Target, a bacterial ArsR family transcriptional regulator: MMDRSQVEKISKALADETRLMIFEAISGKAEMNCGEIVELRGITPATVSHHLKILQEAGLIECHRSGQFVYSSALRNTIKEYTRALSRMARGGKSSSSRRVSMRGH

Starting binder, a 126-residue nanobody: QVQLQESGGGLVQAGGSLTLSCAVSGLTSDDYEIGWFRQAPGKEREFVAAIISFFDYPYYTDSVKGRFTISRDNAKNTVFLQMNSLKPEDTAVYYCAAEELTEDTSDDPLRGNWYWGQGTQVTVSS

A model of the two together, with the target as the first chain:
């Protein structure tokens, strides 16, 4: 289960408008290379690379080199676990079974 | 303190090749770029190429794409600029430069917070 420290790290990684747009663009495809991201936003390769490094260190994407290109793809389990952790925090940390008792027929 | 030492400049005939080297030390961040700028007499300094620490990712200004290659040795202490198919228009003082990357890094390389080497002259004769 994702702890508060991991939730904070991911929250910080997503707390930038450009990084959110890059993460969304990568998530909408199986894979994107750095050049495609540069063309999408009209920013330098250095700026794109910095954002990708932050997203990778948070576990939101993985990057790899293939030939002369660097490719990025979303790590969908990370965002799934993150949203579950946020939902648990909003419920005061109660288990799914406890929460079922309080739900209105669902 | 970041230290940059260029070498490899010289005189070469048009169509020839030359390799510039830059010895780099003192970078404390693991997120940086090292590259080359050039300045011809009476002209403003212009960006040539850089290699980004993240995956050793290279990028170039349009006028040198396909002719110049930037690379780094395995120890990551030396950056190379391989210049092929040289033209008289490539004549300039070439400066090695390094920039630590942050969220405040400019999207214009000319406005970045670069550390600079002393420069090495490249002269391409026709």
């Amino acid at each position: 289960m994702m702890d508060r420290s991991q939730v904070e790290k991911i929250s910080k990684a997503l707390a930038d408008e450009t990084r959110l747009m890059i993460f969304e663009a990568i998530s909408g495809k199986a894979e994107m290379n750095c050049g495609e991201i540069v063309e999408l936003r009209g920013i330098t390769p250095a700026t794109v690379s910095h954002h990708l490094k932050i997203l990778q260190e948070a576990g939101l994407i993985e990057c790899h080199r293939s030939g002369q290109f660097v490719y990025s793809s979303a790590l969908r389990n990370t965002i799934k676990e993150y949203t579950r952790a946020l939902s648990r925090m909003a419920r005061g940390g109660k288990s799914s079974s406890s929460r079922r008792v309080s739900m209105r027929g669902h | 303190q970041v230290q940059l030492q260029e070498s490899g400049g010289g005189l070469v005939q048009a169509g020839g090749s030359l390799t510039l080297s830059c010895a780099v030390s003192g970078l404390t961040s693991d997120d940086y770029e090292i590259g080359w700028f050039r300045q011809a007499p009476g002209k403003e300094r212009e960006f040539v190429a850089a290699i980004i620490s993240f995956f050793d990712y290279p990028y170039y200004t349009d006028s040198v794409k396909g002719r110049f290659t930037i690379s780094r040795d395995n120890a990551k202490n030396t950056v190379f600029l391989q210049m092929n198919s040289l033209k008289p228009e490539d004549t300039a003082v070439y400066y090695c430069a390094a920039e630590e990357l942050t969220e405040d890094t400019s999207d214009d390389p000319l406005r970045g917070n670069w550390y600079w080497g002393q420069g090495t002259q490249v002269t391409v004769s026709s």

The site centred on the target helix carrying P45, A46, S49, H50 and K53. It was flanked by strand residues C63, H64, R65 and V70, and by D16, R19 and I43. The nanobody's CDR1 met H50 and K53, CDR2 spanned the helix and strands, and CDR3 reached R19, I43 and T47. Numbering is sequential along each chain, not an antibody scheme. Every structure and effect on binding here was computed, and none was measured. Each design was built on and compared with the best so far, which I call the baseline.

The first design combined D56A in CDR2 with D107Q in CDR3, and predicted affinity fell sharply. D56 had made a backbone hydrogen bond to target R65, while D107 had rested on target I43 and hydrogen-bonded to T47. The variant could not be placed reliably, and the pairing left open which swap mattered.

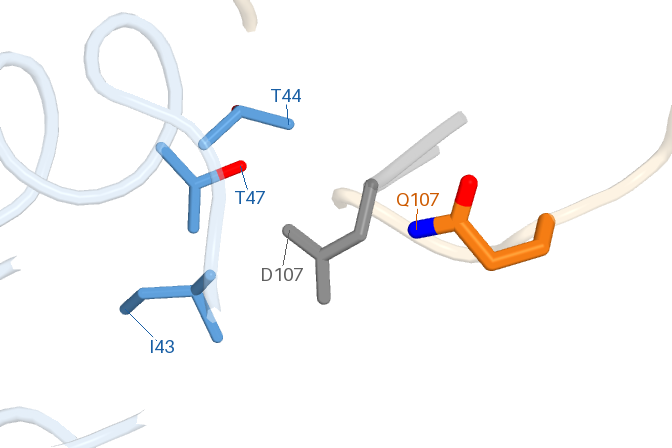
D107Q laid onto the baseline pose near target I43, T44 and T47, with the old side chain gray, the new one orange and the target blue. Each close-up shows one of several predicted models, with close polar atoms joined by dashes; the description keeps to bonds found in a majority of the models.

F55I in CDR2 lowered predicted affinity. The ring had lain against target C63, H64 and V70, with a backbone hydrogen bond to R65. Isoleucine gave no dependable pose, perhaps because a short, branched side chain covers these strands less well than a flat ring.

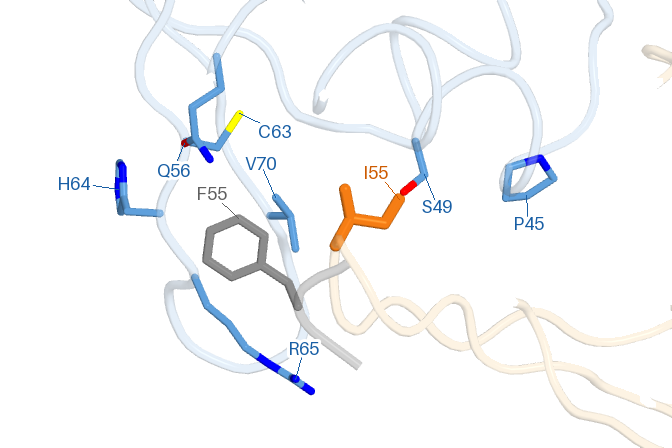
F55I laid onto the baseline pose by target C63, H64, R65 and V70.

With the neighbouring swap, F54I, predicted affinity dropped steeply. F54 had bridged helix and strand, touching target S49, L52, K53 and C63. The new pose was uncertain, but the result suggested that hydrophobicity without the ring's reach was not enough.

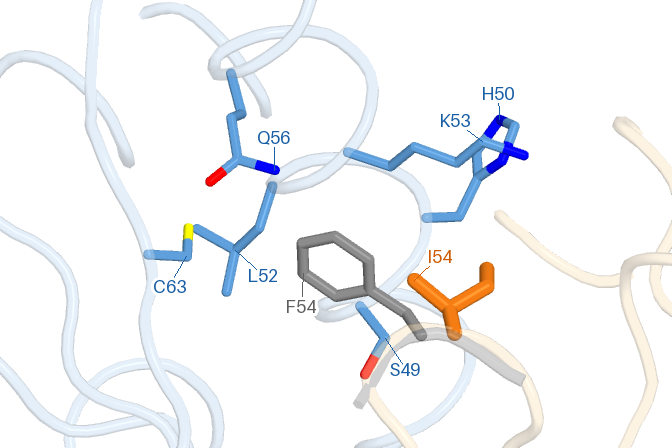
F54I among target S49, L52, K53 and C63.

Pairing I52S in CDR2 with D107Q brought a large fall in predicted affinity. I52 had covered target P45, A46 and S49, and serine offers much less nonpolar surface. With D107's contact to I43 and T47 also altered and no trustworthy pose, the cause remained unclear.

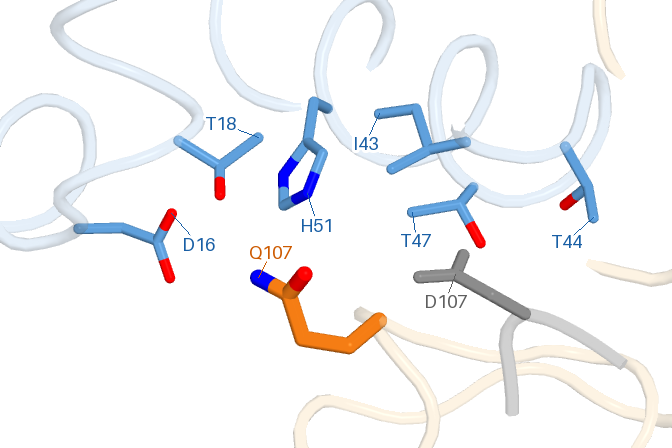
D107Q laid onto the baseline pose beside target I43, T44 and T47.

Predicted affinity fell with E33R in CDR1 plus S106D in CDR3. Arginine only grazed target A46, as glutamate had, and D106 lost serine's faint contact with T47. The nanobody shifted: its D56 gained a salt bridge to target R65, and its D31 traded a hydrogen bond to H50 for one to S49. Binder I52 also left A46 and S49, so the new contacts may not have repaid a poorer fit on the helix.

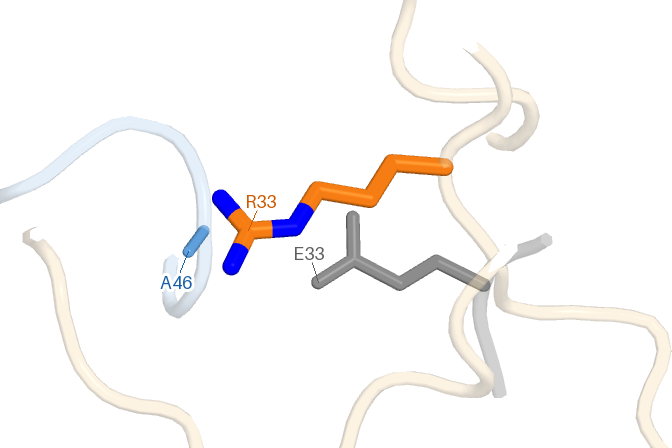
E33R next to target A46.

D107Q alone left predicted affinity about level. Glutamine kept the contact with target I43 but lost the hydrogen bond to T47, so that bond and the negative charge looked dispensable. This pointed to the partner swaps, D56A and I52S, in the earlier pairs.

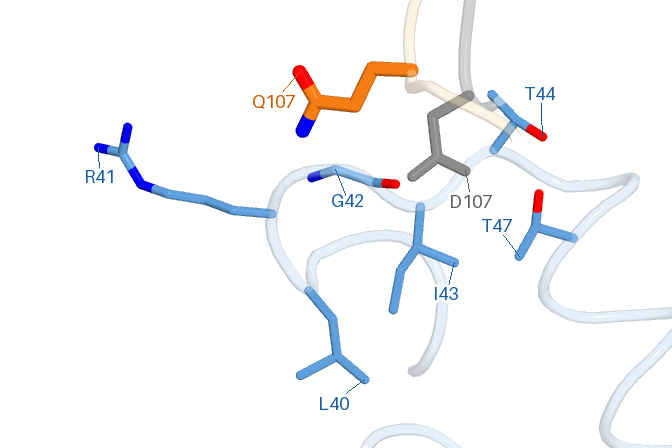
D107Q with target I43, T44 and T47.

On its own, D56A sent predicted affinity far down, enough to account for the first design. The contacts did not explain why. D56's hydrogen bond to target R65 involved backbone, which alanine retains, and the variant had no reliable pose to inspect.

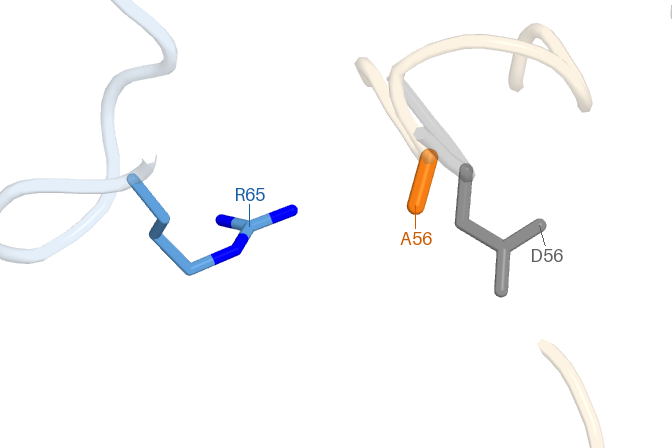
D56A beside target R65.

F54D together with S106T cut predicted affinity heavily and left the placement uncertain. Binder S106 had only brushed target T47, whereas F54 had sat against L52, C63 and their neighbours. Replacing that ring with a small, charged group was the likelier cause, although neither swap was tested alone.

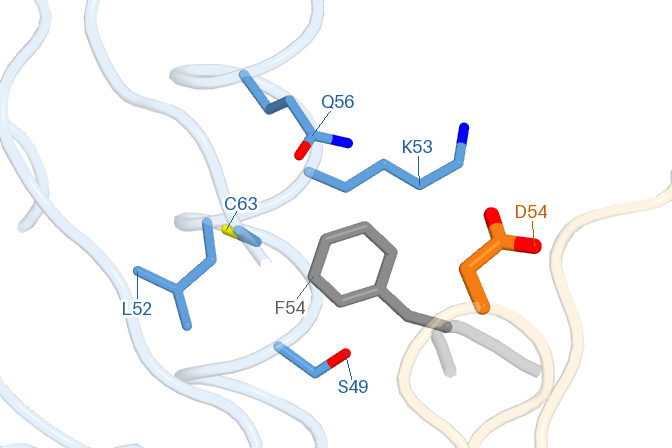
F54D laid onto the baseline pose near target S49, L52, K53 and C63.

For E103L in CDR3, predicted affinity went down. The glutamate had formed a salt bridge with target R19 while lying near the like-charged D16. Leucine could neither repel D16 nor pair with R19, and it gave no firm pose. I inferred that the attraction was worth more than the repulsion cost.

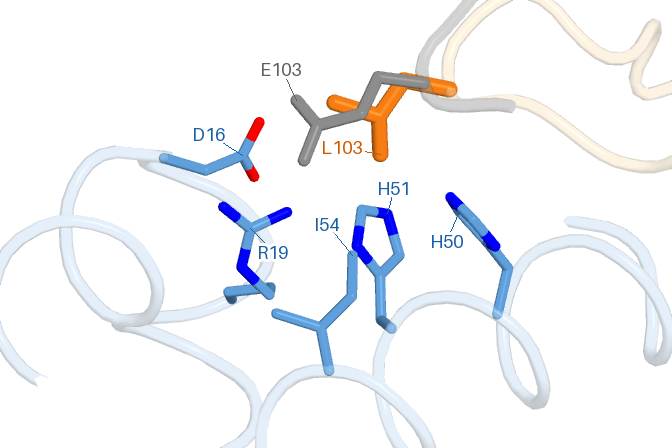
E103L near target D16, R19 and H50.

A steep decline in predicted affinity followed F55G, and the complex could no longer be modelled with confidence. Glycine removed the whole ring from target C63, H64 and V70, and may have loosened the loop too. The loss exceeded that of F55I, consistent with bulk mattering here.

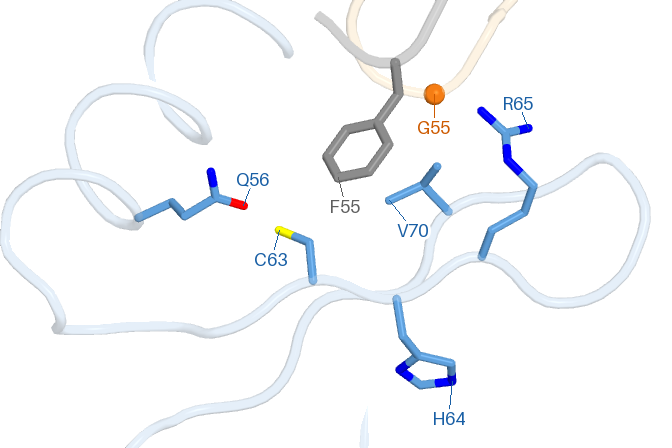
F55G by target C63, H64 and V70.

Y59L in CDR2 reduced predicted affinity. Leucine kept tyrosine's contact with target P45 and added V38, but the pose moved. Binder E33 gained contacts with P45, A46 and S49, while D30 lost its salt bridge to target K53, D31 left K53 and I52 left A46. Those distant losses probably outweighed the gains.

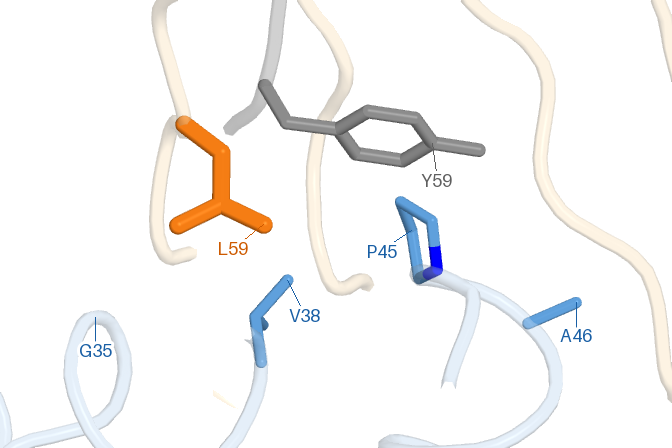
Y59L with target V38, P45 and A46.

Predicted affinity fell a long way with E33L. Binder E33 had hardly reached target A46, and leucine gave no credible pose, so the contacts offered no explanation. A residue with little direct contact was evidently not always free to change.

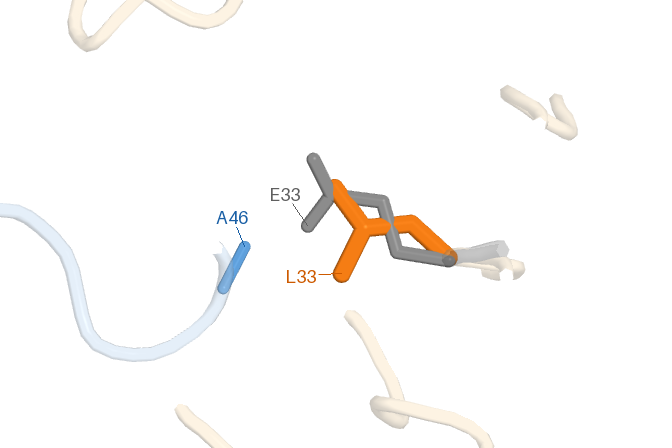
E33L near target A46.

The combination of I52H and F55E pushed predicted affinity sharply lower. It put a bulkier, polar ring where I52 had met target P45, A46 and S49, and a charge where F55 had covered the strands. Either could have disrupted the fit, and the uncertain pose could not separate them.

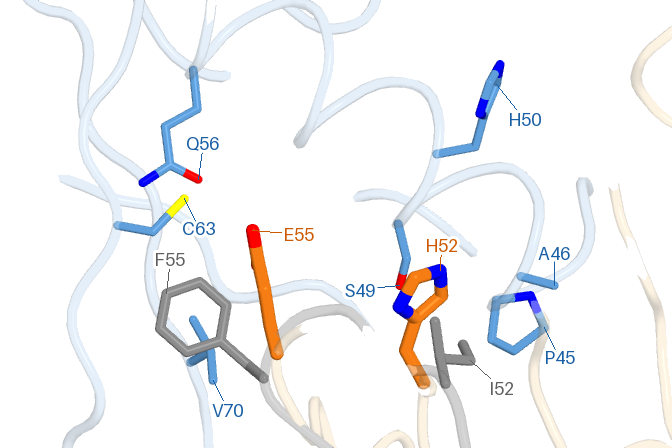
I52H and F55E among target P45, A46, S49, C63 and V70.

With I52S and E103D together, predicted affinity rose sharply, and this design became the baseline. S52 exchanged isoleucine's nonpolar contacts for a hydrogen bond to target S49. D103 kept the salt bridge to R19, still lay near D16 and now touched it, and gained side-chain and backbone hydrogen bonding to H50. Elsewhere, binder D31 settled against target H50, E33 against A46 and Y59 against T44. The shorter acid may have let CDR3 sit closer to the helix, though this pair alone could not assign credit.

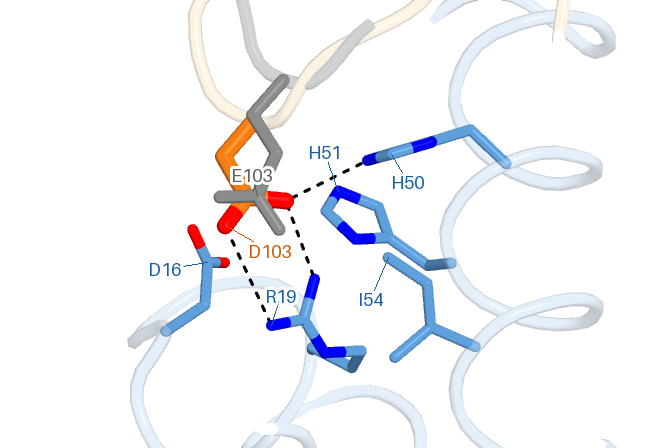
E103D with target D16, R19 and H50.

On the new baseline, D56L made little difference to predicted affinity and was not kept. Leucine lost the backbone hydrogen bond and only skimmed target R65. Binder S52 gained contact with A46 and F55 with S49, while F54 drew away from S49, L52 and Q56. An acid at 56 was therefore not essential here, and the alanine result might have reflected its small size or the earlier baseline.

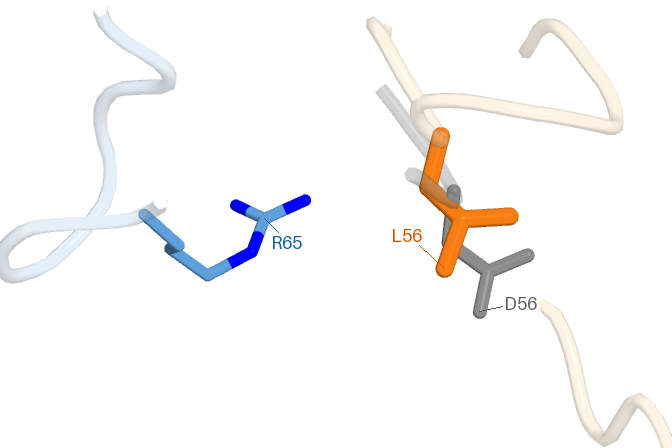
D56L beside target R65.

D31L with D107L produced a large drop in predicted affinity and no dependable pose. Binder D31 had hydrogen-bonded to target H50 and leaned on H50 and K53, while D107 by then touched only I43. Since 107 had tolerated glutamine, I suspected the loss of the acid at 31, but leucine was never tested singly at either position.

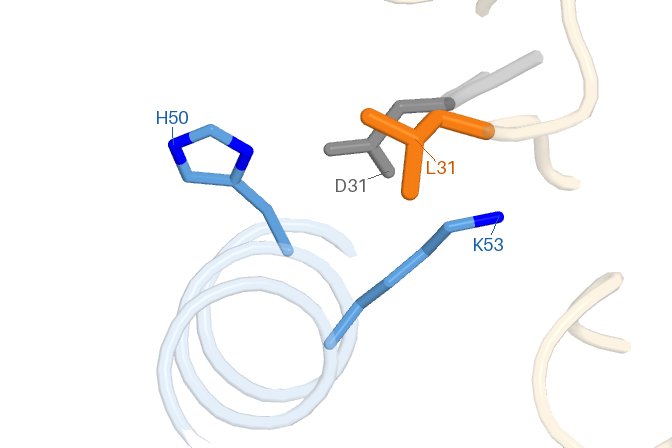
D31L by target H50 and K53.

The reversion D103E, with S52 retained, lowered predicted affinity greatly. Aspartate had engaged both target R19 and H50, whereas the glutamate variant could not be placed with confidence. The charge was unchanged, so one extra methylene probably spoiled the geometry. This isolated D103 as important to the baseline's advantage.

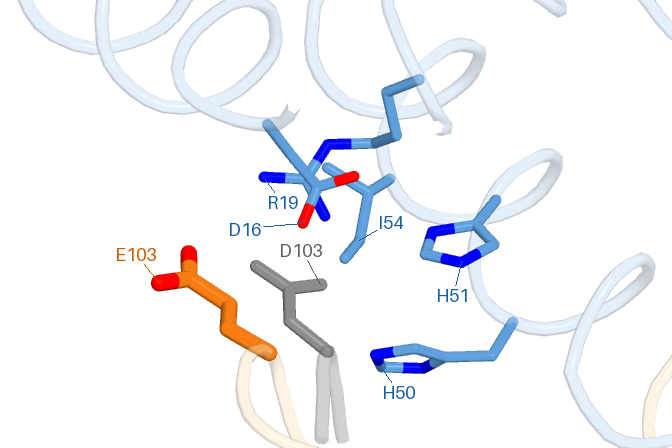
D103E near target D16, R19 and H50.

S52V raised predicted affinity and was carried forward as the baseline. Valine replaced the hydrogen bond to target S49 with close contacts on A46 and S49, although binder F54 lost touch with Q56 and Y59 with T44. A compact nonpolar group seemed to suit this patch of helix better than a hydroxyl.

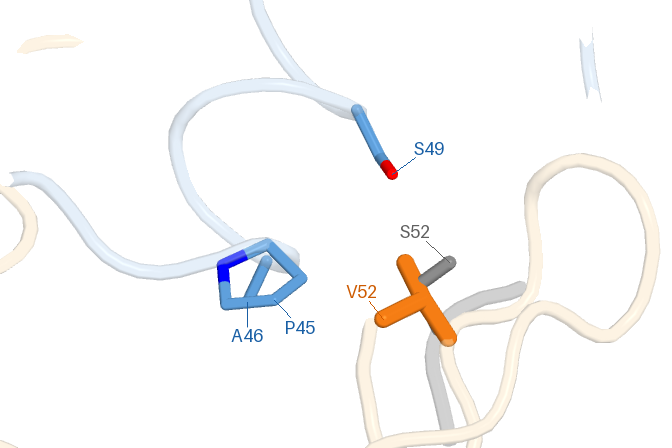
S52V against target P45, A46 and S49.

Predicted affinity declined with F54Q. Of the ring's partners on the target, glutamine kept only K53, giving up S49, L52 and C63. Binder V52 also lost S49, and D30 moved away from the like-charged target E57. As with isoleucine, the replacement apparently could not fill the space between helix and strand.

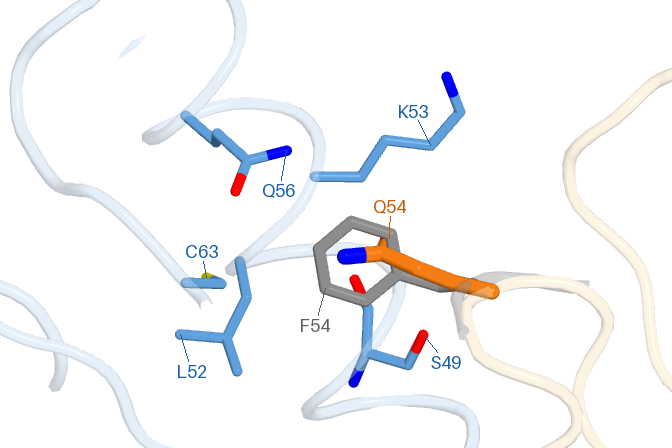
F54Q among target S49, L52, K53 and C63.

The best design overall carried I52V and E103D, with predicted affinity far above the start and a confidently modelled interface: QVQLQESGGGLVQAGGSLTLSCAVSGLTSDDYEIGWFRQAPGKEREFVAAIVSFFDYPYYTDSVKGRFTISRDNAKNTVFLQMNSLKPEDTAVYYCAAEELTDDTSDDPLRGNWYWGQGTQVTVSS

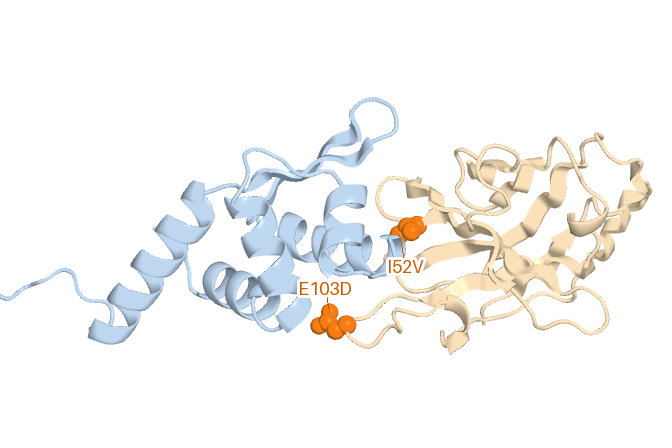
The final complex, with the target pale blue, the binder pale orange and the side chains that differ from the start as orange spheres.

For this target, the predictions favored a short acid at binder position 103, where aspartate reached both R19 and H50. They favored a compact nonpolar residue at 52 against target A46 and S49, with valine beating serine, though it was never compared directly with isoleucine. Aromatic rings were preferred at 54, between helix and strand, at 55, over C63, H64 and V70, and at 59, on P45.

The binder's D30 and D31 at target K53 and H50, Y57 on C34, P45 and V70, and L101 on A46 and H50 completed the modelled core, but none was changed alone. Position 107 accepted glutamine and 56 accepted leucine, without predicted gain. The swaps the predictions argued against were removing the rings at 54, 55 or 59, lengthening or neutralizing the acid at 103, alanine at 56 and leucine at 33.